A glutamate on a strand of the target, a bleomycin resistance family protein from Bacteroidaceae, stood out in this site because both chains of the starting antibody Fv formed salt bridges with it. Around it lay a helix bearing more glutamates, a hydrophobic patch of isoleucines and methionines, and a polar loop.

Target sequence: MTYQNLTPNLMVADVAKTIEYYEKVLGFETIMSVPCDEKLVFAIVQSNNIMLMFQDEQSLKAEYPQLAECDYKAGLTLYIHVDNILSLYEQLKNQARIVKELHTTFYGSQDFVIEDCNNYILTFSQDK

Starting Fv: VH: EVKLQQSGAELARPGTSVKLSCKASGYTLTSLDMQWIKQRPGQGLEWIGAVNAYTGHARFSQKFKGKATLTADKSSSTAYMQLSSLSSEDSAVYFCARYEFFDITRLKYSWGYWGQGTSVTVSA VL: DIVMTQSQKFMSTSIGDRVSITCKASQNINNYLAWYQQKPGQSPKLLIYSATNRHTGVPDRFIGSESGTDFTLTISNMQSEDLADYFCQQLLYQDKAFGAGTKLELK

Folding the sequences together gives this model.
Amino acid sequence: MTYQNLTPNLMVADVAKTIEYYEKVLGFETIMSVPCDEKLVFAIVQSNNIMLMFQDEQSLKAEYPQLAECDYKAGLTLYIHVDNILSLYEQLKNQARIVKELHTTFYGSQDFVIEDCNNYILTFSQDK
Amino acid sequence: EVKLQQSGAELARPGTSVKLSCKASGYTLTSLDMQWIKQRPGQGLEWIGAVNAYTGHARFSQKFKGKATLTADKSSSTAYMQLSSLSSEDSAVYFCARYEFFDITRLKYSWGYWGQGTSVTVSA
Amino acid sequence: DIVMTQSQKFMSTSIGDRVSITCKASQNINNYLAWYQQKPGQSPKLLIYSATNRHTGVPDRFIGSESGTDFTLTISNMQSEDLADYFCQQLLYQDKAFGAGTKLELK
Repeated sequence: MTYQNLTPNLMVADVAKTIEYYEKVLGFETIMSVPCDEKLVFAIVQSNNIMLMFQDEQSLKAEYPQLAECDYKAGLTLYIHVDNILSLYEQLKNQARIVKELHTTFYGSQDFVIEDCNNYILTFSQDK
Repeated sequence: EVKLQQSGAELARPGTSVKLSCKASGYTLTSLDMQWIKQRPGQGLEWIGAVNAYTGHARFSQKFKGKATLTADKSSSTAYMQLSSLSSEDSAVYFCARYEFFDITRLKYSWGYWGQGTSVTVSA
Repeated sequence: DIVMTQSQKFMSTSIGDRVSITCKASQNINNYLAWYQQKPGQSPKLLIYSATNRHTGVPDRFIGSESGTDFTLTISNMQSEDLADYFCQQLLYQDKAFGAGTKLELK
């Protein structure tokens, strides 16, 4: 048995606003979305080999009742390796909520941290 | 059944603009993005860009930034492409296409839905 | 940007032959590769998705395979209706690059 792939499915309050943020601020492409009635309940975004899923809170809690009492900031963070982190930081510092400024870690990587539009924590990192 | 119906052939003069349309019909769980592709006579396929009909956000290949403008009207399920400052190099067939998903959990997808193409001829 | 290379622009073949059309990606695209068939005056038709999977209605003689960044479309018993242009496309990276195409002709 070999694990083939992992794609996070994040609970969000508003799928349409979330994909708009990931497209305009983070440069992702929305490759799939699922409407229900007049709002989006699910979407998949992609940037190269990185894929994320977003699902409407009500839809996800109906699918997994075990999540009924969960806040969508439930202790998950995302750690994202990037190239050219200086360029990314310059792009994002005026467009995103910076939680930790660009800094060098004790093992030599350059990191910075944002909160996305749903208060999910994203750490961007480039190895030395 | 998803169908993509494109607007009719265009004959235009150099330096002018044309606006092409692609209307989607039918139920689908595929992406809302409408893709646009150029094919010059006897040549290959070039991706121009895409527009998300729900958000209105457009993306372009580098070659077509400034040449093409992509918009969408979600109430009519129609995407539009405007080509500006036409030259003979813009004479081509233009296709619209959309994603088809074959397995959402394993992320198996490709462009399974194509319009019939719109011929644009730019002549003096 | 990613380059998809179809090294043979033309291939000559005979009815009943086994034909292999190749496509090479300039970097790893996993299995995010599609094959399209296009006949004159028509739009492209999806044949193979995810490198190896036949689209609905595509005959069993069309076989997609992959090895690293090398991709192959094989037609195991070529028929007259298979004479067409064939294009590969990568769908992992945002530029959605196509190969230049391979035209299949009768000898």

All structures and binding effects described here were computed, and none was measured. Binder residues carry the prefix VH or VL, and unprefixed residues belong to the target. Numbering runs sequentially along each chain rather than by an antibody scheme. Each step was made on the best design so far, called the parent.

The first step combined VH Leu29 to Asn, VH Thr30 to His and VH Tyr109 to Phe, and with these in place the binder was predicted to outperform the starting design. VH Tyr109 had rested on Ile31 and hydrogen-bonded to Gln46. Without the hydroxyl, the ring lay against both Ile31 and Met51, while Gln46 gained a bond to the backbone of VL Leu91. VH Asn29 reached Pro35, VH His30 only grazed the target, and VH Ser31 lost its contacts with Ile31. A plain aromatic ring may have suited the hydrophobic patch better, but no mutation was isolated. All three were carried forward.

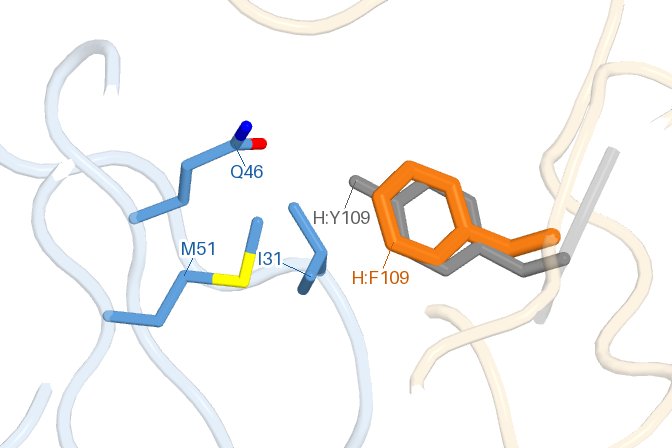
VH Tyr109 to Phe, with the old side chain in gray, the new one in orange, and target residues Ile31, Gln46 and Met51 in blue. Throughout, dashed lines are the polar contacts of just the one model drawn; the text counts only contacts that most of the models share.

VL Gln94 to Asn pushed predicted binding upward. The glutamine had hydrogen-bonded to the backbone of Gly27. The asparagine, one methylene shorter, settled against Asn48 and formed hydrogen bonds involving the backbone of each residue. VL Lys96 also gained a bond to Gln46, although VH Asn29 and VH Leu32 lost some packing. The shorter amide apparently fitted the polar loop better, and it was kept.

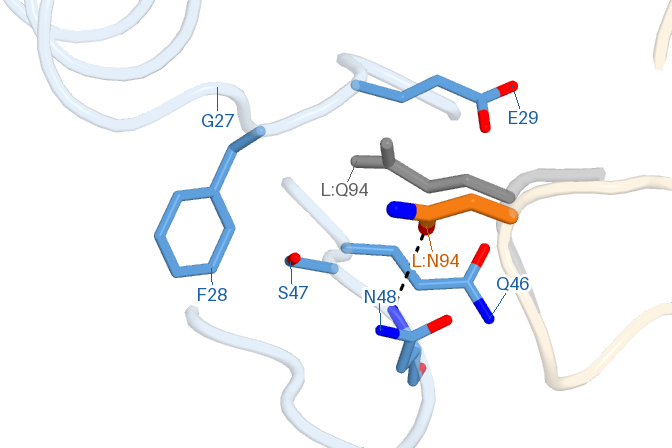
VL Gln94 to Asn, shown with Gly27, Gln46, Ser47 and Asn48 of the target.

After VH Leu107 to Tyr, the Fv was expected to bind far more loosely. The leucine had sat among Thr7, Ile44 and Met51. The variant could not be placed reliably on the target, so its contacts were unknown, but a long ring with a polar tip may have been too much for that space. The parent stayed.

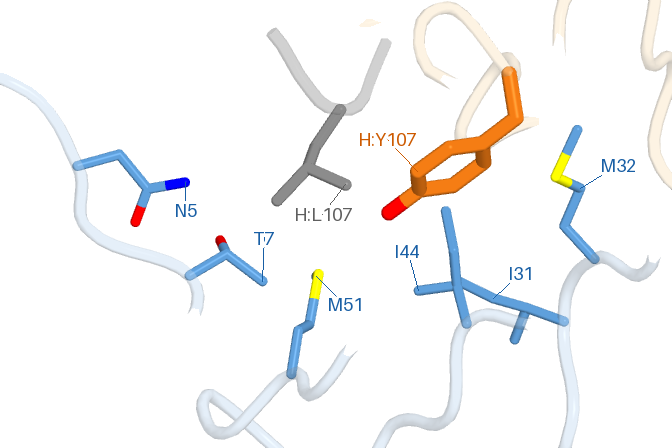
VH Leu107 to Tyr, laid onto the parent's pose near Thr7, Ile44 and Met51.

For VH Tyr99 to Asp, the computed verdict was a far looser binder than the parent. The tyrosine had leaned on Ile31, and no dependable model of the new complex emerged. Aspartate would remove that ring and bring a negative charge near Glu29, either of which could have done the harm. The mutation was dropped.

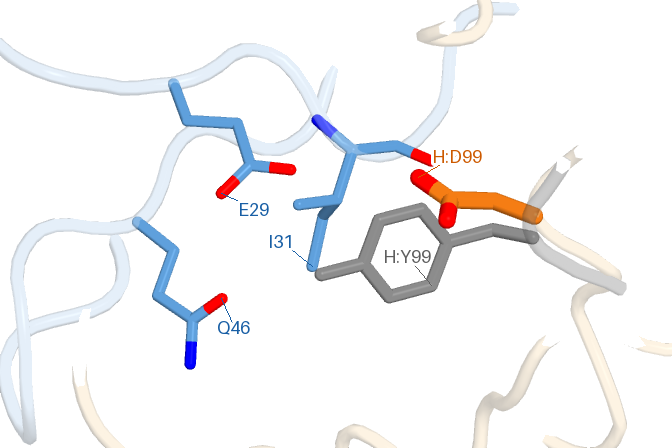
VH Tyr99 to Asp, laid onto the parent's pose beside Glu29, Ile31 and Gln46.

With VH Arg106 to Ser, VL Tyr32 to Phe and VL Asn94 to Gln, modelled binding weakened. Neither residue at VH 106 made a lasting contact, and either ring at VL 32 lay against Met51. The restored VL Gln94 reached back to Gly27 and touched Ser47, but kept only one of its bonds to Asn48. That reversal was the likeliest cause, since asparagine had already beaten glutamine on its own, though the other mutations could have contributed. None was kept.

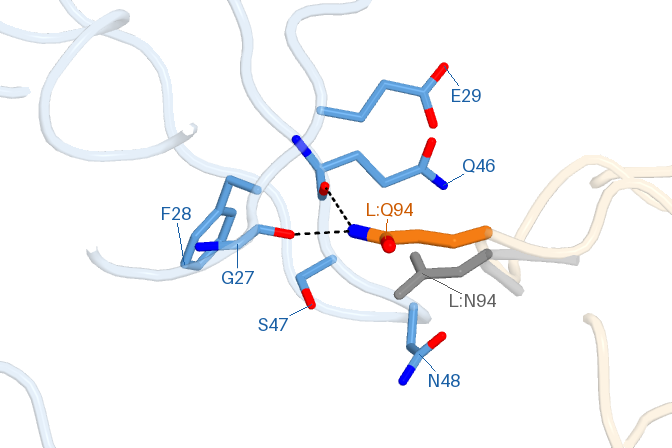
VL Asn94 to Gln, shown with Gly27, Ser47 and Asn48.

A variant carrying VH Ser31 to Met, VH Leu107 to Met and VL Tyr93 to Phe was predicted to come out far behind the parent. The original residues had, respectively, hydrogen-bonded to Ser33, filled the space by Thr7, Ile44 and Met51, and rested on Asn48. The variant's placement was too uncertain to read. Losing a small polar group or trading branched leucine for flexible methionine might have mattered, but the effects could not be separated, and the parent stood.

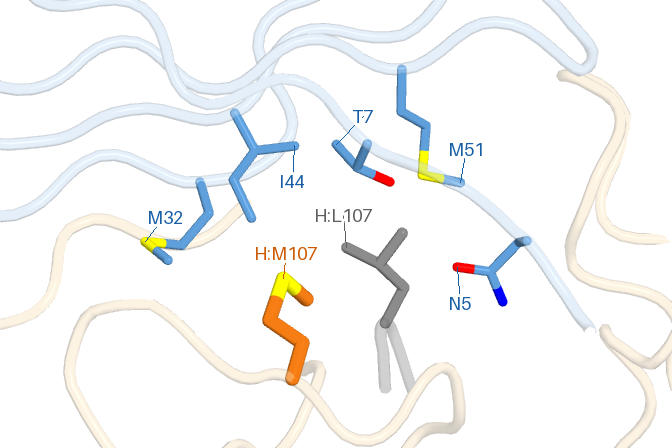
VH Leu107 to Met, shown with Thr7, Met32, Ile44 and Met51.

With VH Phe101 to Asp and VH Leu107 to Phe in place, the binder underperformed the parent by a wide predicted margin. VH Phe101 had covered Ile31, Met32 and Ile44, whereas the aspartate found no stable partner. The new ring at VH 107 kept Ile44 and reached Met32 but left Thr7 and Met51. Farther off, CDR-H2 lost contacts with Ile19 and Glu23 on the helix. A carboxylate is costly to bury against hydrophobic side chains, which probably explained part of the loss. Both mutations were discarded.

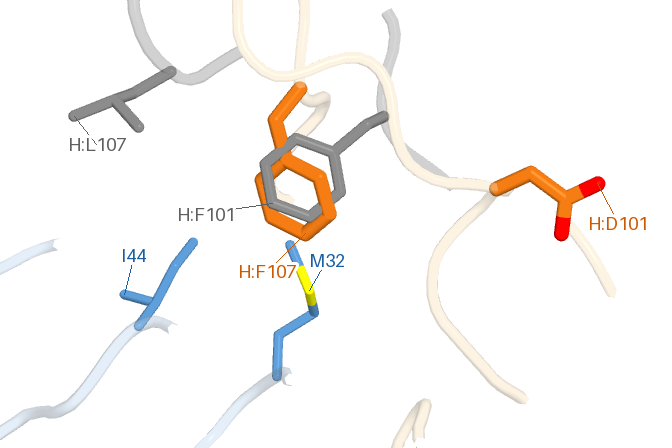
VH Leu107 to Phe and VH Phe101 to Asp near Met32 and Ile44, with the parent laid onto the variant's pose.

Together, VH Tyr54 to Phe, VH Tyr99 to Gly and VL Tyr93 to Ala drove predicted binding sharply downward. In the parent, VH Tyr54 had lain against Ala16 and Leu40, VH Tyr99 against Ile31, and VL Tyr93 against Asn48. The variant gave no trustworthy binding geometry. As with aspartate earlier, removing the ring at VH 99 coincided with a large loss, although here the other mutations could have shared the blame. The parent was retained.

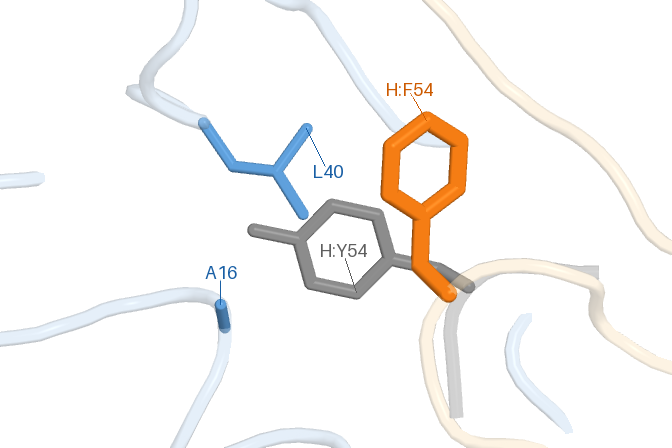
VH Tyr54 to Phe, laid onto the parent's pose beside Ala16 and Leu40.

After VH Thr55 to Lys, VH His57 to Arg and VH Phe101 to Val, the expected binding was much looser. VH Thr55 had fitted against Ile19, Glu20 and Glu23, hydrogen-bonding to the last, and VH His57 had also touched Glu23. The new contacts could not be modelled with confidence. Positive charges might seem suited to an acidic helix, but lysine may have spoiled the threonine's close fit, and valine may have been too small to replace the ring over Ile31, Met32 and Ile44. The set was dropped.

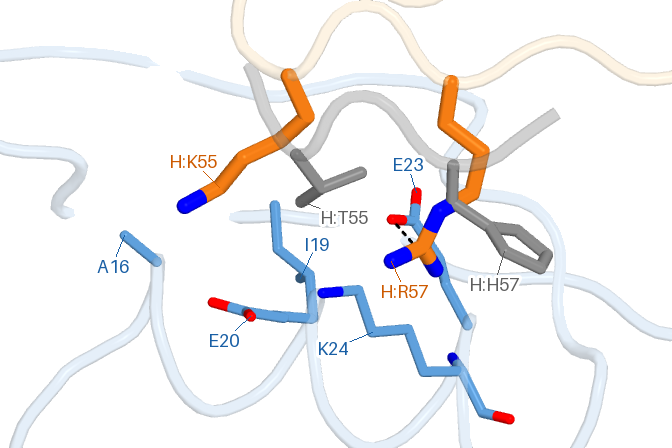
VH Thr55 to Lys and VH His57 to Arg, shown with Ile19, Glu20, Glu23 and Lys24.

The step combining VH Phe101 to Leu, VL Tyr93 to His and VL Asn94 to Pro gave a binder computed to be looser than the parent. The leucine held Met32 but lost Ile31 and Ile44. The histidine hydrogen-bonded to Asn48, while the proline, which has neither a backbone NH nor a side-chain amide, only brushed it. The bond from VL Leu91 to Gln46 also disappeared. Thinner contact at both the patch and the loop plausibly explained the result, and the parent was unchanged.

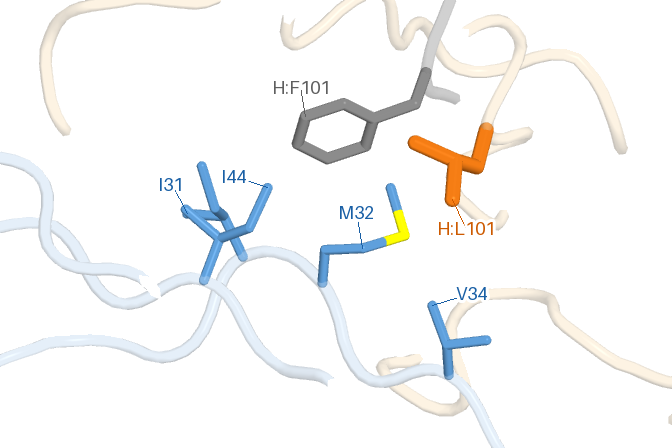
VH Phe101 to Leu, shown with Ile31, Met32, Val34 and Ile44.

With VH Asp33 to Ser and VH His57 to Tyr, predicted binding improved greatly. The aspartate had sat close to the like charges of Glu23 and Glu29, whereas the neutral serine merely skimmed Glu29 and Thr30. At VH 57, the histidine's contact with Glu23 gave way to tyrosine packing against Lys24, and VH Arg59 gained a hydrogen bond to the backbone of Gly27. Relief of charge repulsion and a ring against the lysine's long side chain were both reasonable explanations, but neither was tried alone. This variant became the parent.

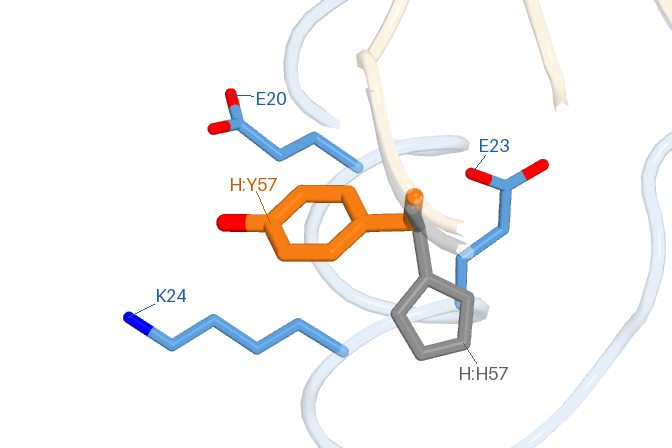
VH His57 to Tyr, shown with Glu20, Glu23 and Lys24.

VL Tyr93 to His, on its own, was expected to come out about level with the parent. The tyrosine's packing against Asn48 dwindled to a glancing touch, while neighbouring VL Asn94 gained a hydrogen bond to Ser47. Either the two changes offset each other or the packing had been worth little. The tyrosine stayed.

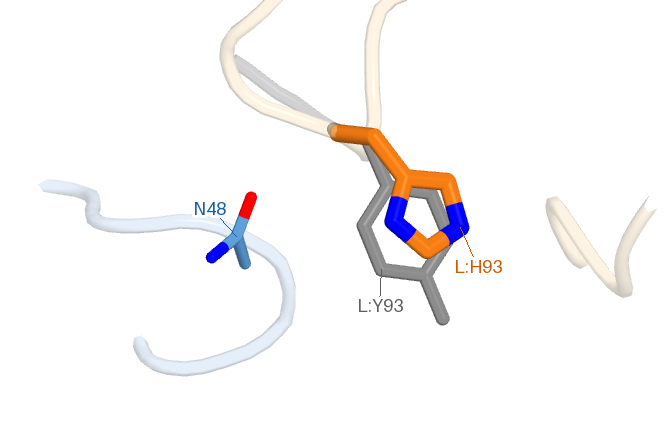
VL Tyr93 to His, shown with Asn48.

With VH His30 to Thr, VH Phe101 to Leu and VL Asn94 to Pro in place, the binder was predicted to fall far short of the parent. VH 30 exchanged packing against Pro35 for a bond between its backbone and that of Ser33. Once again the leucine reached only Met32, and the proline gave up the hydrogen bonds to Asn48. VL Lys96 also lost its bond to Gln46. The leucine and proline had now appeared together in two losing variants, which cast suspicion on the pair without dividing the cost between them. Nothing was carried forward.

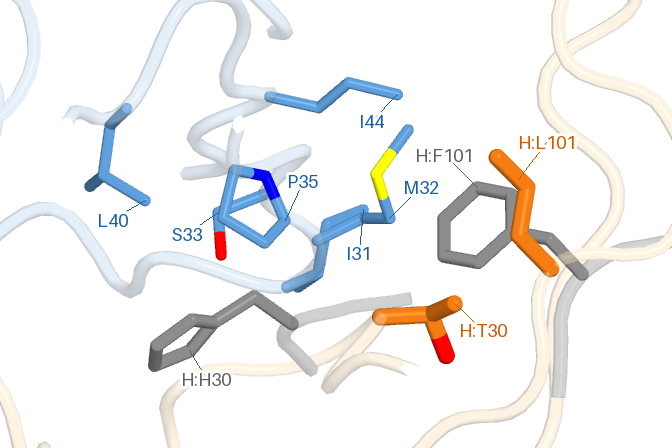
VH Phe101 to Leu and VH His30 to Thr, shown with Ile31, Met32, Ser33, Pro35 and Ile44.

VH His30 to Ile with VL Tyr93 to His left predicted binding essentially where it was. The isoleucine made only light contact with Ser33 and Pro35, where the histidine had rested on Pro35. VL His93 again drew back from Asn48 as VL Asn94 bonded to Ser47. Because the VL mutation had been neutral alone, VH 30 appeared to tolerate isoleucine. The parent was kept.

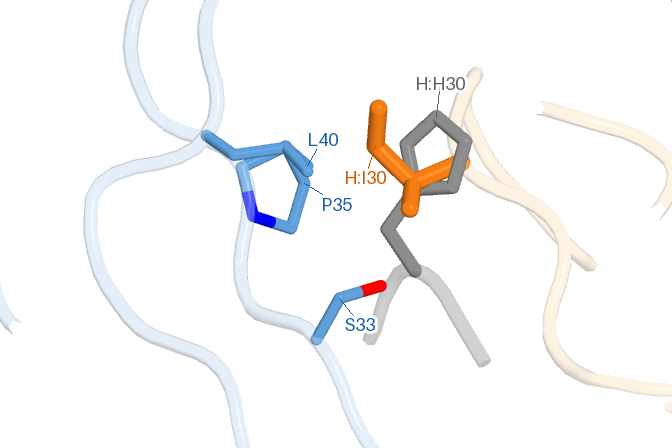
VH His30 to Ile, shown with Ser33, Pro35 and Leu40.

The best design overall therefore carried VH Leu29 to Asn, VH Thr30 to His, VH Asp33 to Ser, VH His57 to Tyr, VH Tyr109 to Phe and VL Gln94 to Asn. It was predicted to bind far better than the starting Fv, and its interface was modelled with confidence.

Final Fv: VH: EVKLQQSGAELARPGTSVKLSCKASGYTNHSLSMQWIKQRPGQGLEWIGAVNAYTGYARFSQKFKGKATLTADKSSSTAYMQLSSLSSEDSAVYFCARYEFFDITRLKFSWGYWGQGTSVTVSA VL: DIVMTQSQKFMSTSIGDRVSITCKASQNINNYLAWYQQKPGQSPKLLIYSATNRHTGVPDRFIGSESGTDFTLTISNMQSEDLADYFCQQLLYNDKAFGAGTKLELK

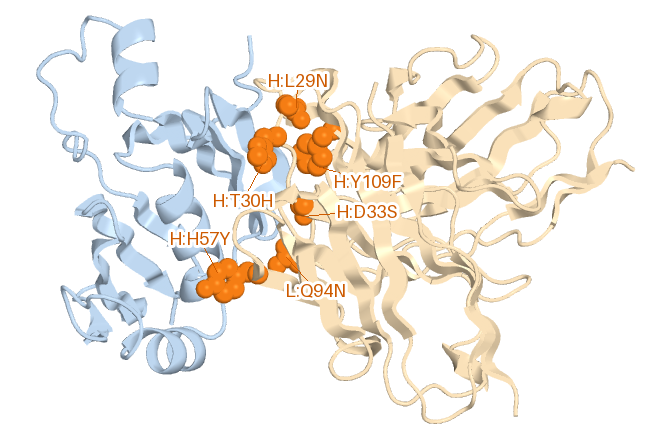
The whole final complex, with the target in pale blue, the binder in pale orange, and side chains that differ from the start as orange spheres.

Above all, the predictions favored well-fitted hydrophobic cover from CDR-H3 over Ile31, Met32, Ile44 and Met51, supplied by VH Tyr99, VH Phe101, VH Leu107 and VH Phe109. Every variant that altered VH 99, 101 or 107 fell behind, although only aspartate at VH 99 and tyrosine at VH 107 were tried alone. At the polar loop they favored the short amide of VL Asn94, bonded to Asn48, while VL 93 accepted histidine and VH 30, over by Pro35, accepted isoleucine.

Facing the acidic residues, the preferred combination was a small neutral side chain at VH 33 with tyrosine at VH 57. The best model also kept VH Asn52 and VH Thr55 bonded to Glu23, and VL Lys96 in a salt bridge with Glu29, though their separate worth was not established. The predictions argued against acidic side chains near the glutamates or on the hydrophobic patch, and against a bulky ring at VH 107. On the weaker evidence of combined mutations, they also disfavored smaller side chains at VH 101, proline at VL 94, and long basic side chains at VH 55 and VH 57.